The target was a biotin/lipoyl-containing protein from Bacilli.

Target sequence: TFKTRLKAEPTNREQIGATMSGSVLDVLVKKGDNVKKGDTLMITEAMKMETAIEARFDGEVAHVYVSSVDTISSFDLLIEVTEK

Starting nanobody, numbered sequentially along the chain: EVQLVESGGGVVQPGGSLRLSCAASGFIDSNSRMYWYRQAAGIERELIAAILRNDNKTYVDSVKGRFTISRDNSENTMYLQMNSLRAEDTGLYYCARASDYYYYYYRGPPAYKSWGQGTLVTVSS

The two are predicted to dock like this:
């Protein structure tokens, strides 16, 4: 079954999108969590490879759009972090 | 290096049940993240269920309500209880464990575990 997802805006540094098609393995944060640059926000799997999605700056998690075991496609919006 | 061995597959009729096992050669605990995948002929391997920290469990929509993932840490074993099986559930089932507790620092090439042979589930009338 298909699930239509929002796409990350490439110029919006607060939005983090998927780099390629794959699956979400684990989401380590929730809305409202404070994060620091470099913190792992979620783990994805693509092409048999586990990849950490990291915070690009200090901030607060504004939205989480995916859950563990979700299938994702390139550029799907995964998470938004408000810069602080 | 944890080895994982799947078992419990078999032939069942639609509507039937099976319980798959995933025996780990090393220690597992409530913080281990473990997963079930399946692969039907001609299709890429599909992640279908996860058991995460604090026994948080998630499932893809196609199996939700029919499959239950669980684990018994004292036996180093994860299970997949499959109920109300359908022909579409036919395939080779594999288990996997997430990279170790230090995966937050895992920014280089991935550490893949080789896939085992899996355990075959055939649902046919």
């Amino acid at each position: 079954t298909f699930k239509t997802r929002l796409k990350a805006e490439p110029t919006n540094r607060e939005q983090i999108g998927a780099t390629m098609s794959g699956s979400v393995l684990d989401v380590l944060v929730k809305k409202g969590d404070n994060v620091k640059k470099g913190d792992t926000l979620m783990i994805t799997e693509a092409m048999k490879m586990e990849t950490a999605i990291e915070a690009r700056f200090d901030g607060e998690v504004a939205h989480v759009y995916v859950s563990s075991v979700d299938t994702i496609s390139s550029f799907d919006l995964l998470i938004e972090v408000t810069e602080k | 290096e944890v080895q994982l061995v799947e078992s419990g597959g078999g032939v069942v009729q639609p509507g039937g049940s099976l319980r798959l096992s995933c025996a780990a050669s090393g220690f597992i605990d409530s913080n281990s993240r473990m997963y079930w995948y399946r692969q039907a002929a001609g299709i890429e391997r599909e992640l279908i269920a996860a058991i995460l920290r604090n026994d948080n469990k998630t499932y893809v929509d196609s199996v939700k309500g029919r499959f239950t993932i669980s684990r018994d840490n004292s036996e180093n074993t994860m299970y997949l209880q499959m109920n109300s099986l359908r022909a579409e559930d036919t395939g080779l089932y594999y288990c996997a464990r997430a990279s170790d507790y230090y995966y937050y620092y895992y920014r280089g090439p991935p550490a893949y575990k080789s896939w085992g042979q899996g355990t075959l589930v055939t649902v046919s009338s």

All structures and binding effects described here were computed rather than measured.

## Variant 1

Scoring of R53F with R107N placed predicted binding far below that of the starting nanobody, which served as the first template. R107 in CDR3 had formed a salt bridge with target E54, which neutral asparagine cannot reproduce, while R53 in CDR2 had only grazed target L28. The variant could not be placed reliably, leaving its contacts unknown.

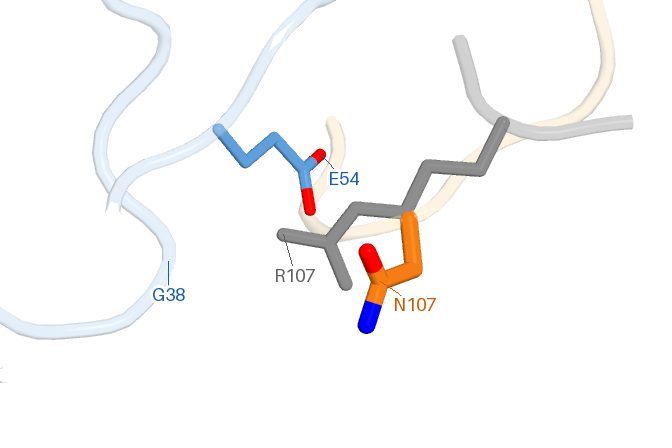
R107N beside target G38 and E54, with the old side chain gray, the new one orange and target residues blue. These views use one predicted model apiece and draw its polar contacts as dashes; some don't hold up in repeat predictions, and the text doesn't count them.

## Variant 2

The Y35I and R107L substitutions greatly reduced predicted affinity. Y35 in CDR1 had rested against target L25 and hydrogen-bonded to its backbone. Aliphatic side chains can supply neither that bond nor the R107 salt bridge, a possible explanation, although no dependable complex emerged.

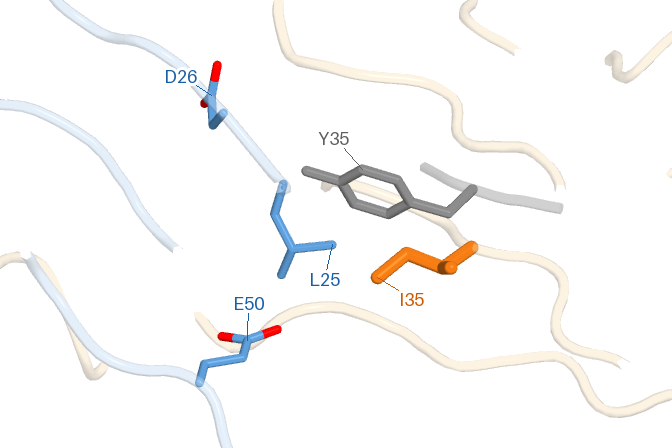
Y35I with target L25, D26 and E50.

## Variant 3

When R107Y and Y112I were made, modelled binding fell sharply. The pair removed the charge facing target E54 and the CDR3 ring that had lain against target K48 and M49. The binding mode was uncertain, and either loss could have contributed.

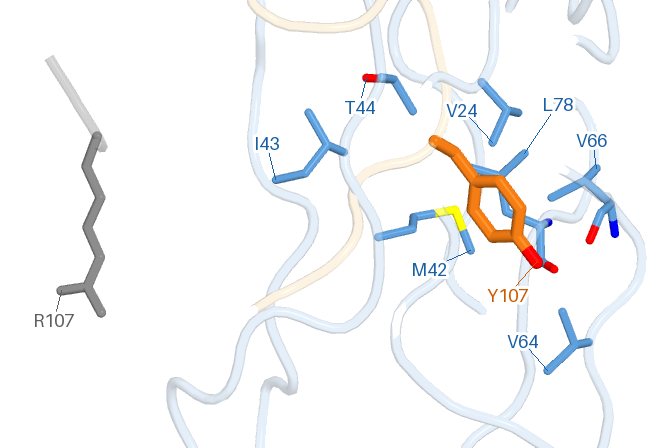
R107Y, overlaid on the template's pose, with target V24, M42, I43, T44, V64, V66 and L78.

## Variant 4

Together, S99K, Y103I and R107V were predicted to weaken binding severely. In the template, S99 had hydrogen-bonded to target E50, Y103 had brushed target L28, and R107 had paired with target E54. Lysine might in principle pair with target E50, but no reliable model supported this.

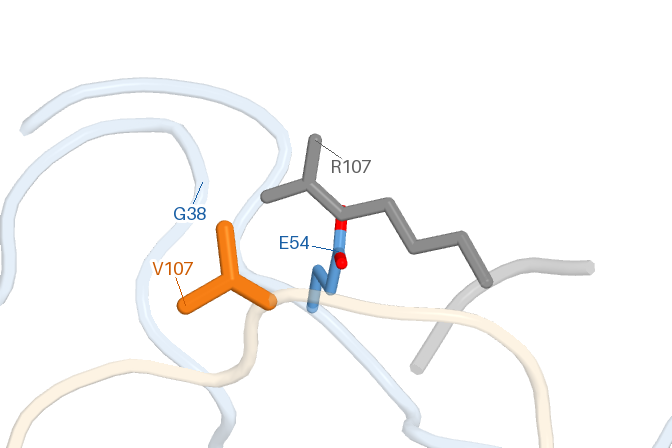
R107V, overlaid on the template's pose, with target G38 and E54.

## Variant 5

Under Y35V and Y104R, the predicted interface became much weaker. No trustworthy arrangement was obtained, even with R107 retained. Because Y104 had made no stable target contact, losing the hold of Y35 on target L25 seemed the likelier cause.

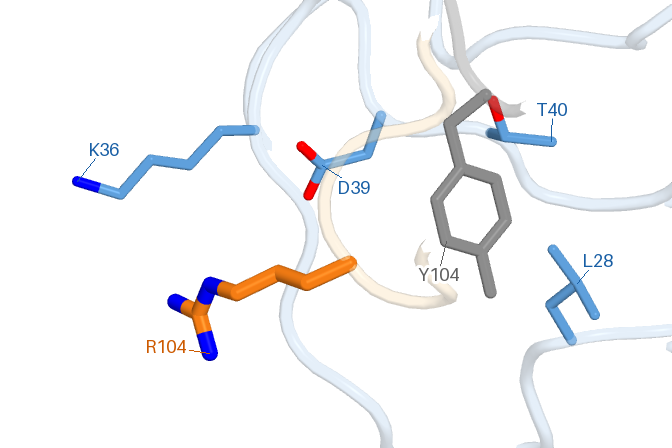
Y104R, overlaid on the template's pose, with target L28, K36, D39 and T40.

## Variant 6

Set against the template, the T58N/G108F variant was superior in predicted binding. N58 in CDR2 kept the threonine's packing against target S68 and V69 and added a hydrogen bond to that serine. In CDR3, F108 laid a ring against hydrophobic target I43 and A52, where glycine had made no lasting contact. Binder P110 also reached target T51, while binder K113 met target E45 and formed a salt bridge with target E50. Either mutation may have helped, and both entered the template.

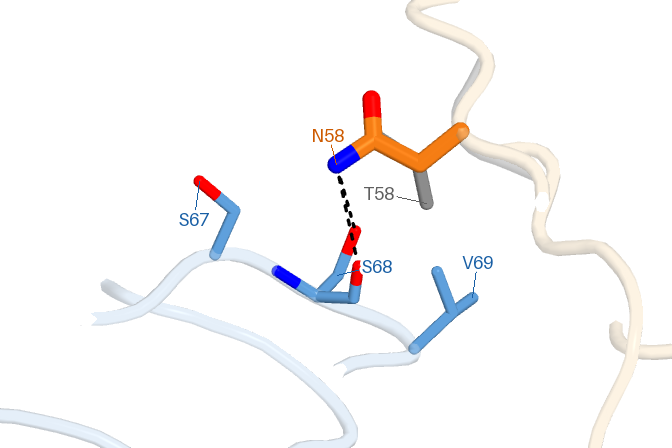
T58N with target S67, S68 and V69.

## Variant 7

Scoring of N54D, A98L and P110S put predicted binding above the template's. A98 in CDR3 had scarcely reached target E50, whereas the longer leucine packed against it and target I43. Binder position 54 stayed off the interface, and S110 only skimmed target M49, E50 and T51, giving up the proline's packing. Binder R33 and L52 lost their packing with target D26, and S99 its hydrogen bond to target E50. The leucine's nonpolar contact may have outweighed these losses. All three mutations were carried forward.

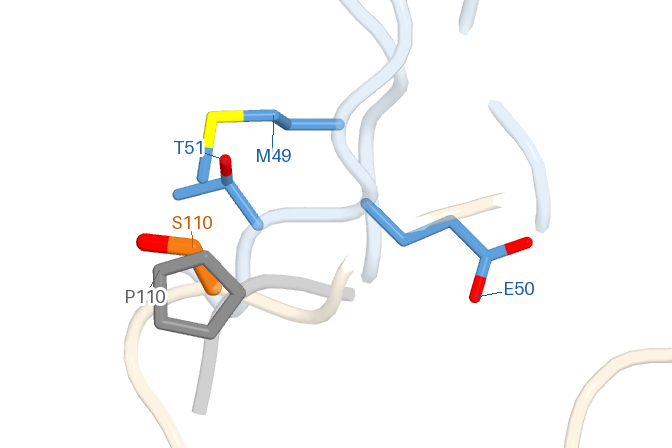
P110S with target M49, E50 and T51.

## Variant 8

The Y35W and F108H substitutions reduced predicted affinity. W35 preserved the packing and backbone hydrogen bond at target L25, while H108 gave up the by now marginal contacts of F108 with target A52 and E54. Binder N58 lost a hydrogen bond to target S68, and L98 its packing with target E50, so the bulkier indole may have unsettled other contacts.

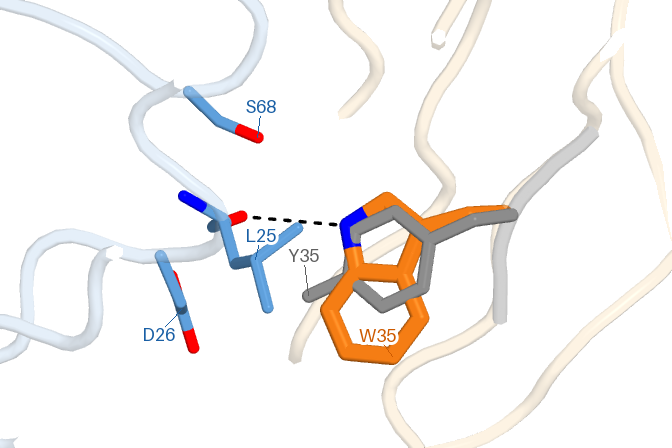
Y35W with target L25, D26 and S68.

## Variant 9

With Y35L, Y103L and S110Q introduced, computed binding dropped steeply. L35 hardly reached target L25 and had no hydroxyl for its backbone, L103 lost the tyrosine's contact with target L28, and Q110 merely brushed target M49. Binder N58 also stopped hydrogen-bonding to target S68. New packing between binder L98 and target L25 apparently did not compensate.

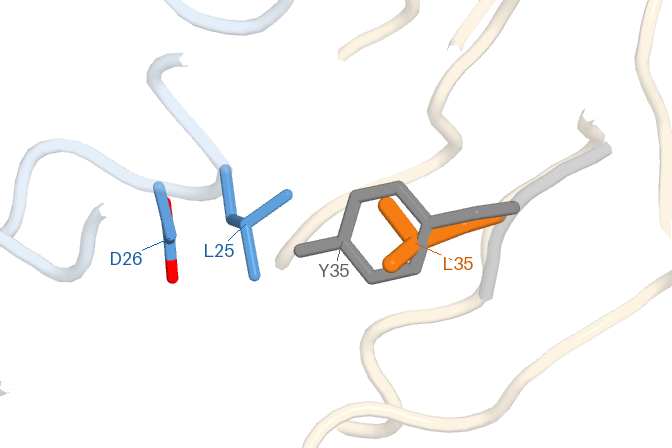
Y35L with target L25 and D26.

## Variant 10

Y35K with R107S was expected to weaken binding greatly. A flexible, charged side chain replaced the ring against hydrophobic target L25, plausibly a poor match, and a short serine replaced the arginine that now lay against target G38. The new geometry was too uncertain to interpret.

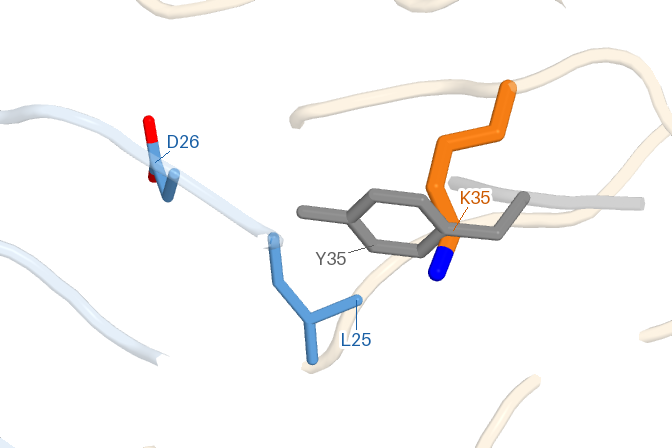
Y35K with target L25 and D26.

## Variant 11

Under Y35M, R107H and K113R, the modelled interface became weaker. M35 still contacted target L25 but lacked the backbone hydrogen bond, H107 left target G38, and N58 lost its hydrogen bonding to target S68. R113 formed salt bridges with target E45 and E50, where lysine had bridged only the latter, but this seemingly could not offset the losses.

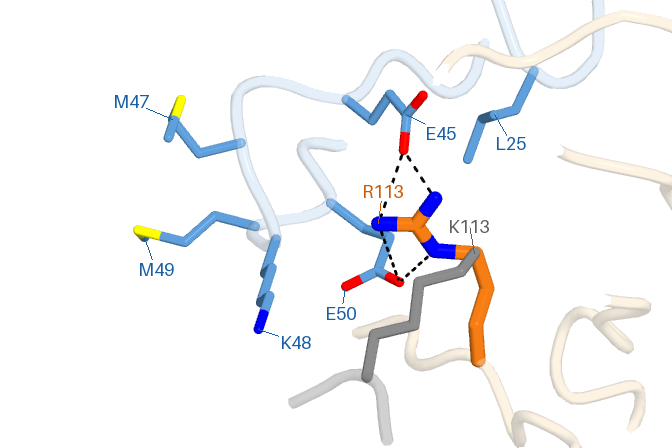
K113R, with the old binder overlaid on the new pose, beside target L25, E45, M47, K48, M49 and E50.

## Variant 12

Compared with the template, the N58R/Y103F/F108N variant was about equal in predicted binding. R58 stayed against target S68 and V69 without hydrogen bonding, F103 lost contact with target L28, and position 108 remained peripheral. Binder S99 regained a hydrogen bond to target E50. The lost contacts thus appeared dispensable or compensated, and the template was kept.

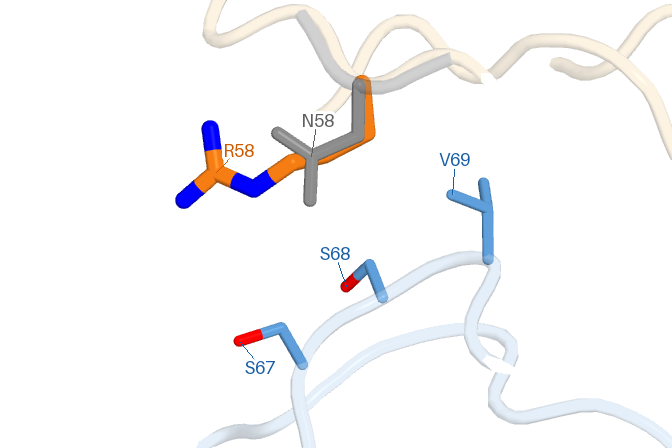
N58R with target S67, S68 and V69.

## Variant 13

Scoring of L98I with R107T placed predicted binding below the template's. I98 contacted target L25 instead of target I43 and E50, and T107 lost the arginine's contact with target G38. The binder shifted, bringing its R33 and L52 against target D26. Isoleucine branches closer to the backbone than leucine and may have fitted less well.

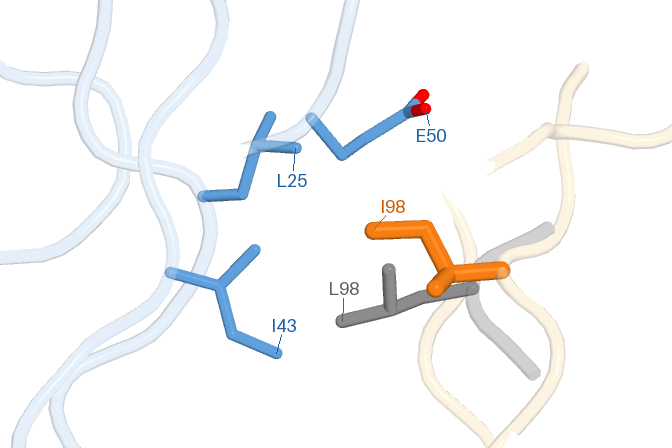
L98I with target L25, I43 and E50.

## Variant 14

The Y35L and R107K substitutions sharply reduced predicted affinity. K107 kept the positive charge and formed a salt bridge with target E54 in place of the contact with target G38. L35, however, again only grazed target L25, and N58 lost its hydrogen bonding to target S68. The resemblance to variant 9 suggested that removing Y35 was the main cost.

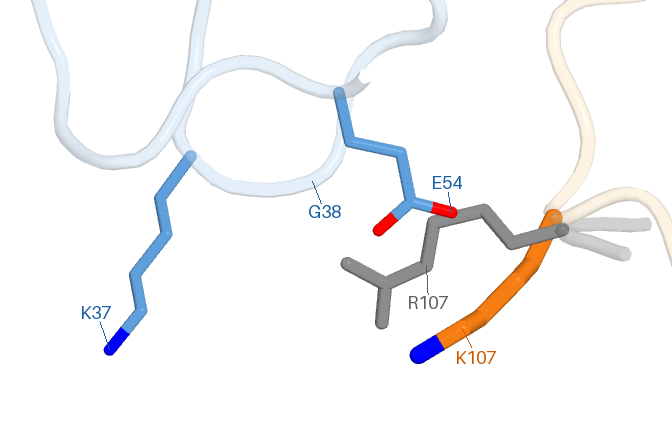
R107K with target K37, G38 and E54.

## Variant 15

When L98I and Y103G were made, modelled binding went down. I98 touched target L25 and E50 but lost target I43, while glycine left no side chain for target L28. The binder shifted as in variant 13, consistent with a preference for leucine at 98, although L98I was never tested alone.

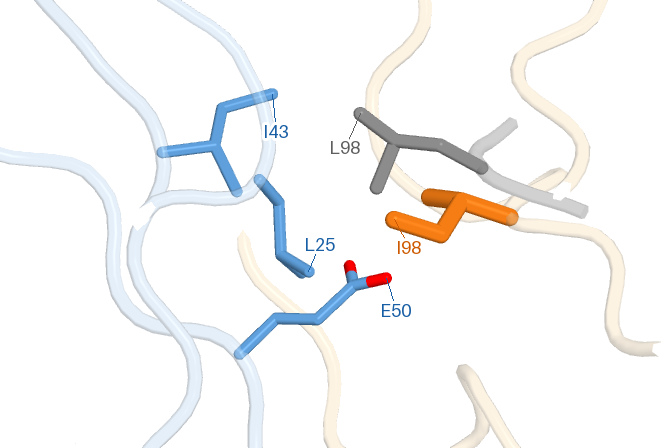
L98I with target L25, I43 and E50.

## Variant 16

L52G with A111I was predicted to strengthen binding. G52 gave up the leucine's faint contacts with target L25, D26 and S68. In CDR3, I111 exchanged the alanine's backbone-to-backbone hydrogen bond with target E50 for packing against that residue and target I43. The binder shifted, with its Y101 hydrogen-bonding to target D26 and meeting target L28, and its R33 returning to target D26. Meanwhile, N58 lost its hydrogen bonding to target S68, and L98 its packing with target E50. Less bulk in CDR2 and more nonpolar surface in CDR3 may have allowed better seating. Both mutations joined the template.

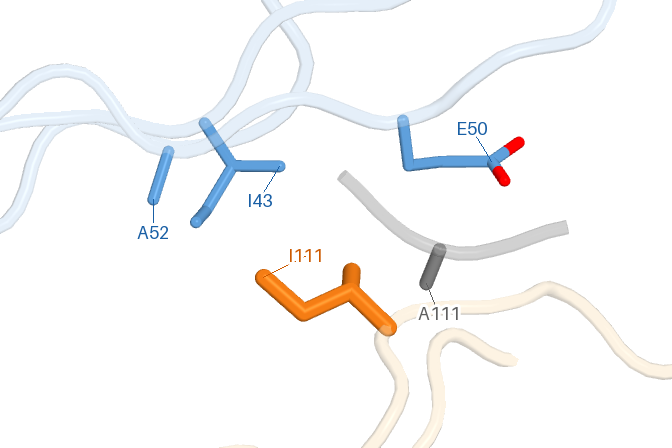
A111I with target I43, E50 and A52.

## Variant 17

Under Y35H and Y102R, the computed interface became far weaker. Local contacts did not explain this, since H35 kept the tyrosine's interactions with target L25 and position 102 had no stable contact before or after. The binder moved, however, and target E45 lost its contacts with framework Y37 and its salt bridge with binder K113. New salt bridges from binder E44 and D54 to target K48 and K30, respectively, were apparently insufficient.

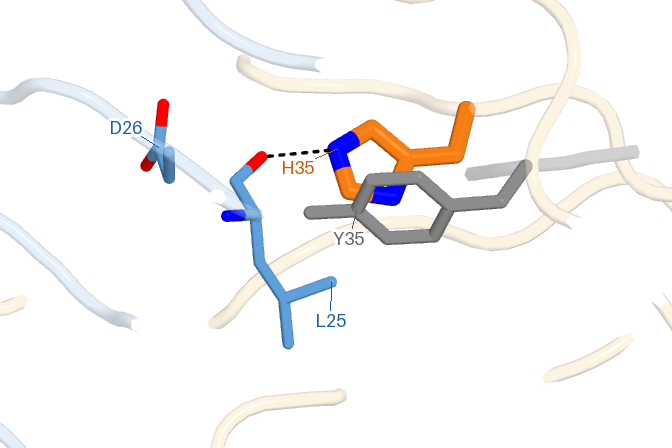
Y35H with target L25 and D26.

## Variant 18

Set against the template, the Y101L/I111V variant was far inferior in predicted binding. L101 lost the tyrosine's hydrogen bond to target D26 and its packing with target L28 and I43. The smaller V111 traded packing against target I43 and E50 for a backbone hydrogen bond to the latter. The binder shifted and its Y102 reached those same residues, seemingly a poor replacement.

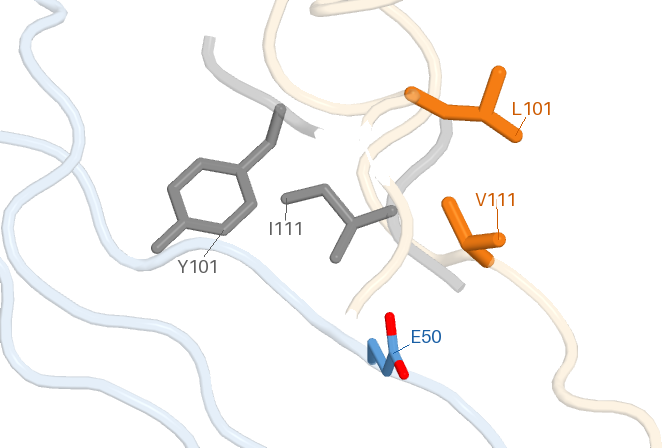
I111V and Y101L, with the old binder overlaid on the new pose, beside target E50.

## Resulting design and target preferences

Variant 16 was the best overall, carrying L52G, N54D, T58N, A98L, G108F, P110S and A111I. Its predicted binding far exceeded the starting nanobody's, and its interface was modelled with moderate confidence.

Final sequence: EVQLVESGGGVVQPGGSLRLSCAASGFIDSNSRMYWYRQAAGIERELIAAIGRDDNKNYVDSVKGRFTISRDNSENTMYLQMNSLRAEDTGLYYCARLSDYYYYYYRFPSIYKSWGQGTLVTVSS

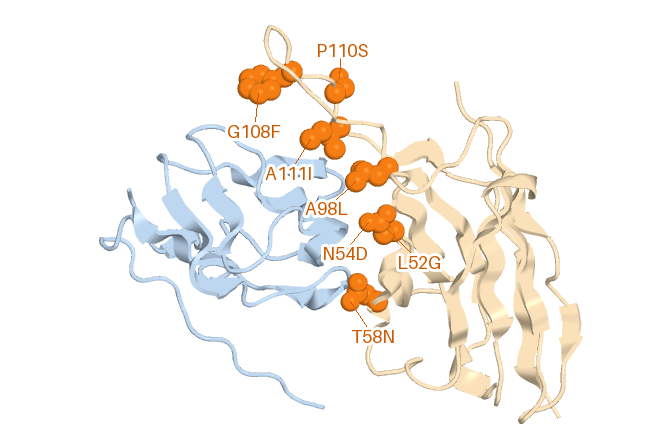
The final complex, with the target pale blue, the binder pale orange and side chains differing from the start as orange spheres.

The predictions favored a binder that covered the target's exposed hydrophobic residues and gave its acidic ones polar partners. Tyrosines did both jobs: Y35 packed and hydrogen-bonded at target L25, Y37 bonded to target E45, and Y101 bonded to target D26 while covering target L28 and I43. Aliphatic I111 suited target I43 and E50, as framework L47 and V60 suited target V69. Positive charges paired with target D26 (R33) and target E45 and E50 (K113). In CDR2, R53 bonded to the backbone of target L28, and position 58 packed against target S68 and V69 with no apparent need for a hydrogen bond.

The predictions disfavored every variant that replaced Y35, even with rings that kept its hydrogen bond, as well as those carrying L98I or Y101L/I111V. They also disfavored every variant that replaced R107, although it was not among the final contacts. Because mutations were always made in combination, these preferences at individual positions remain inferences.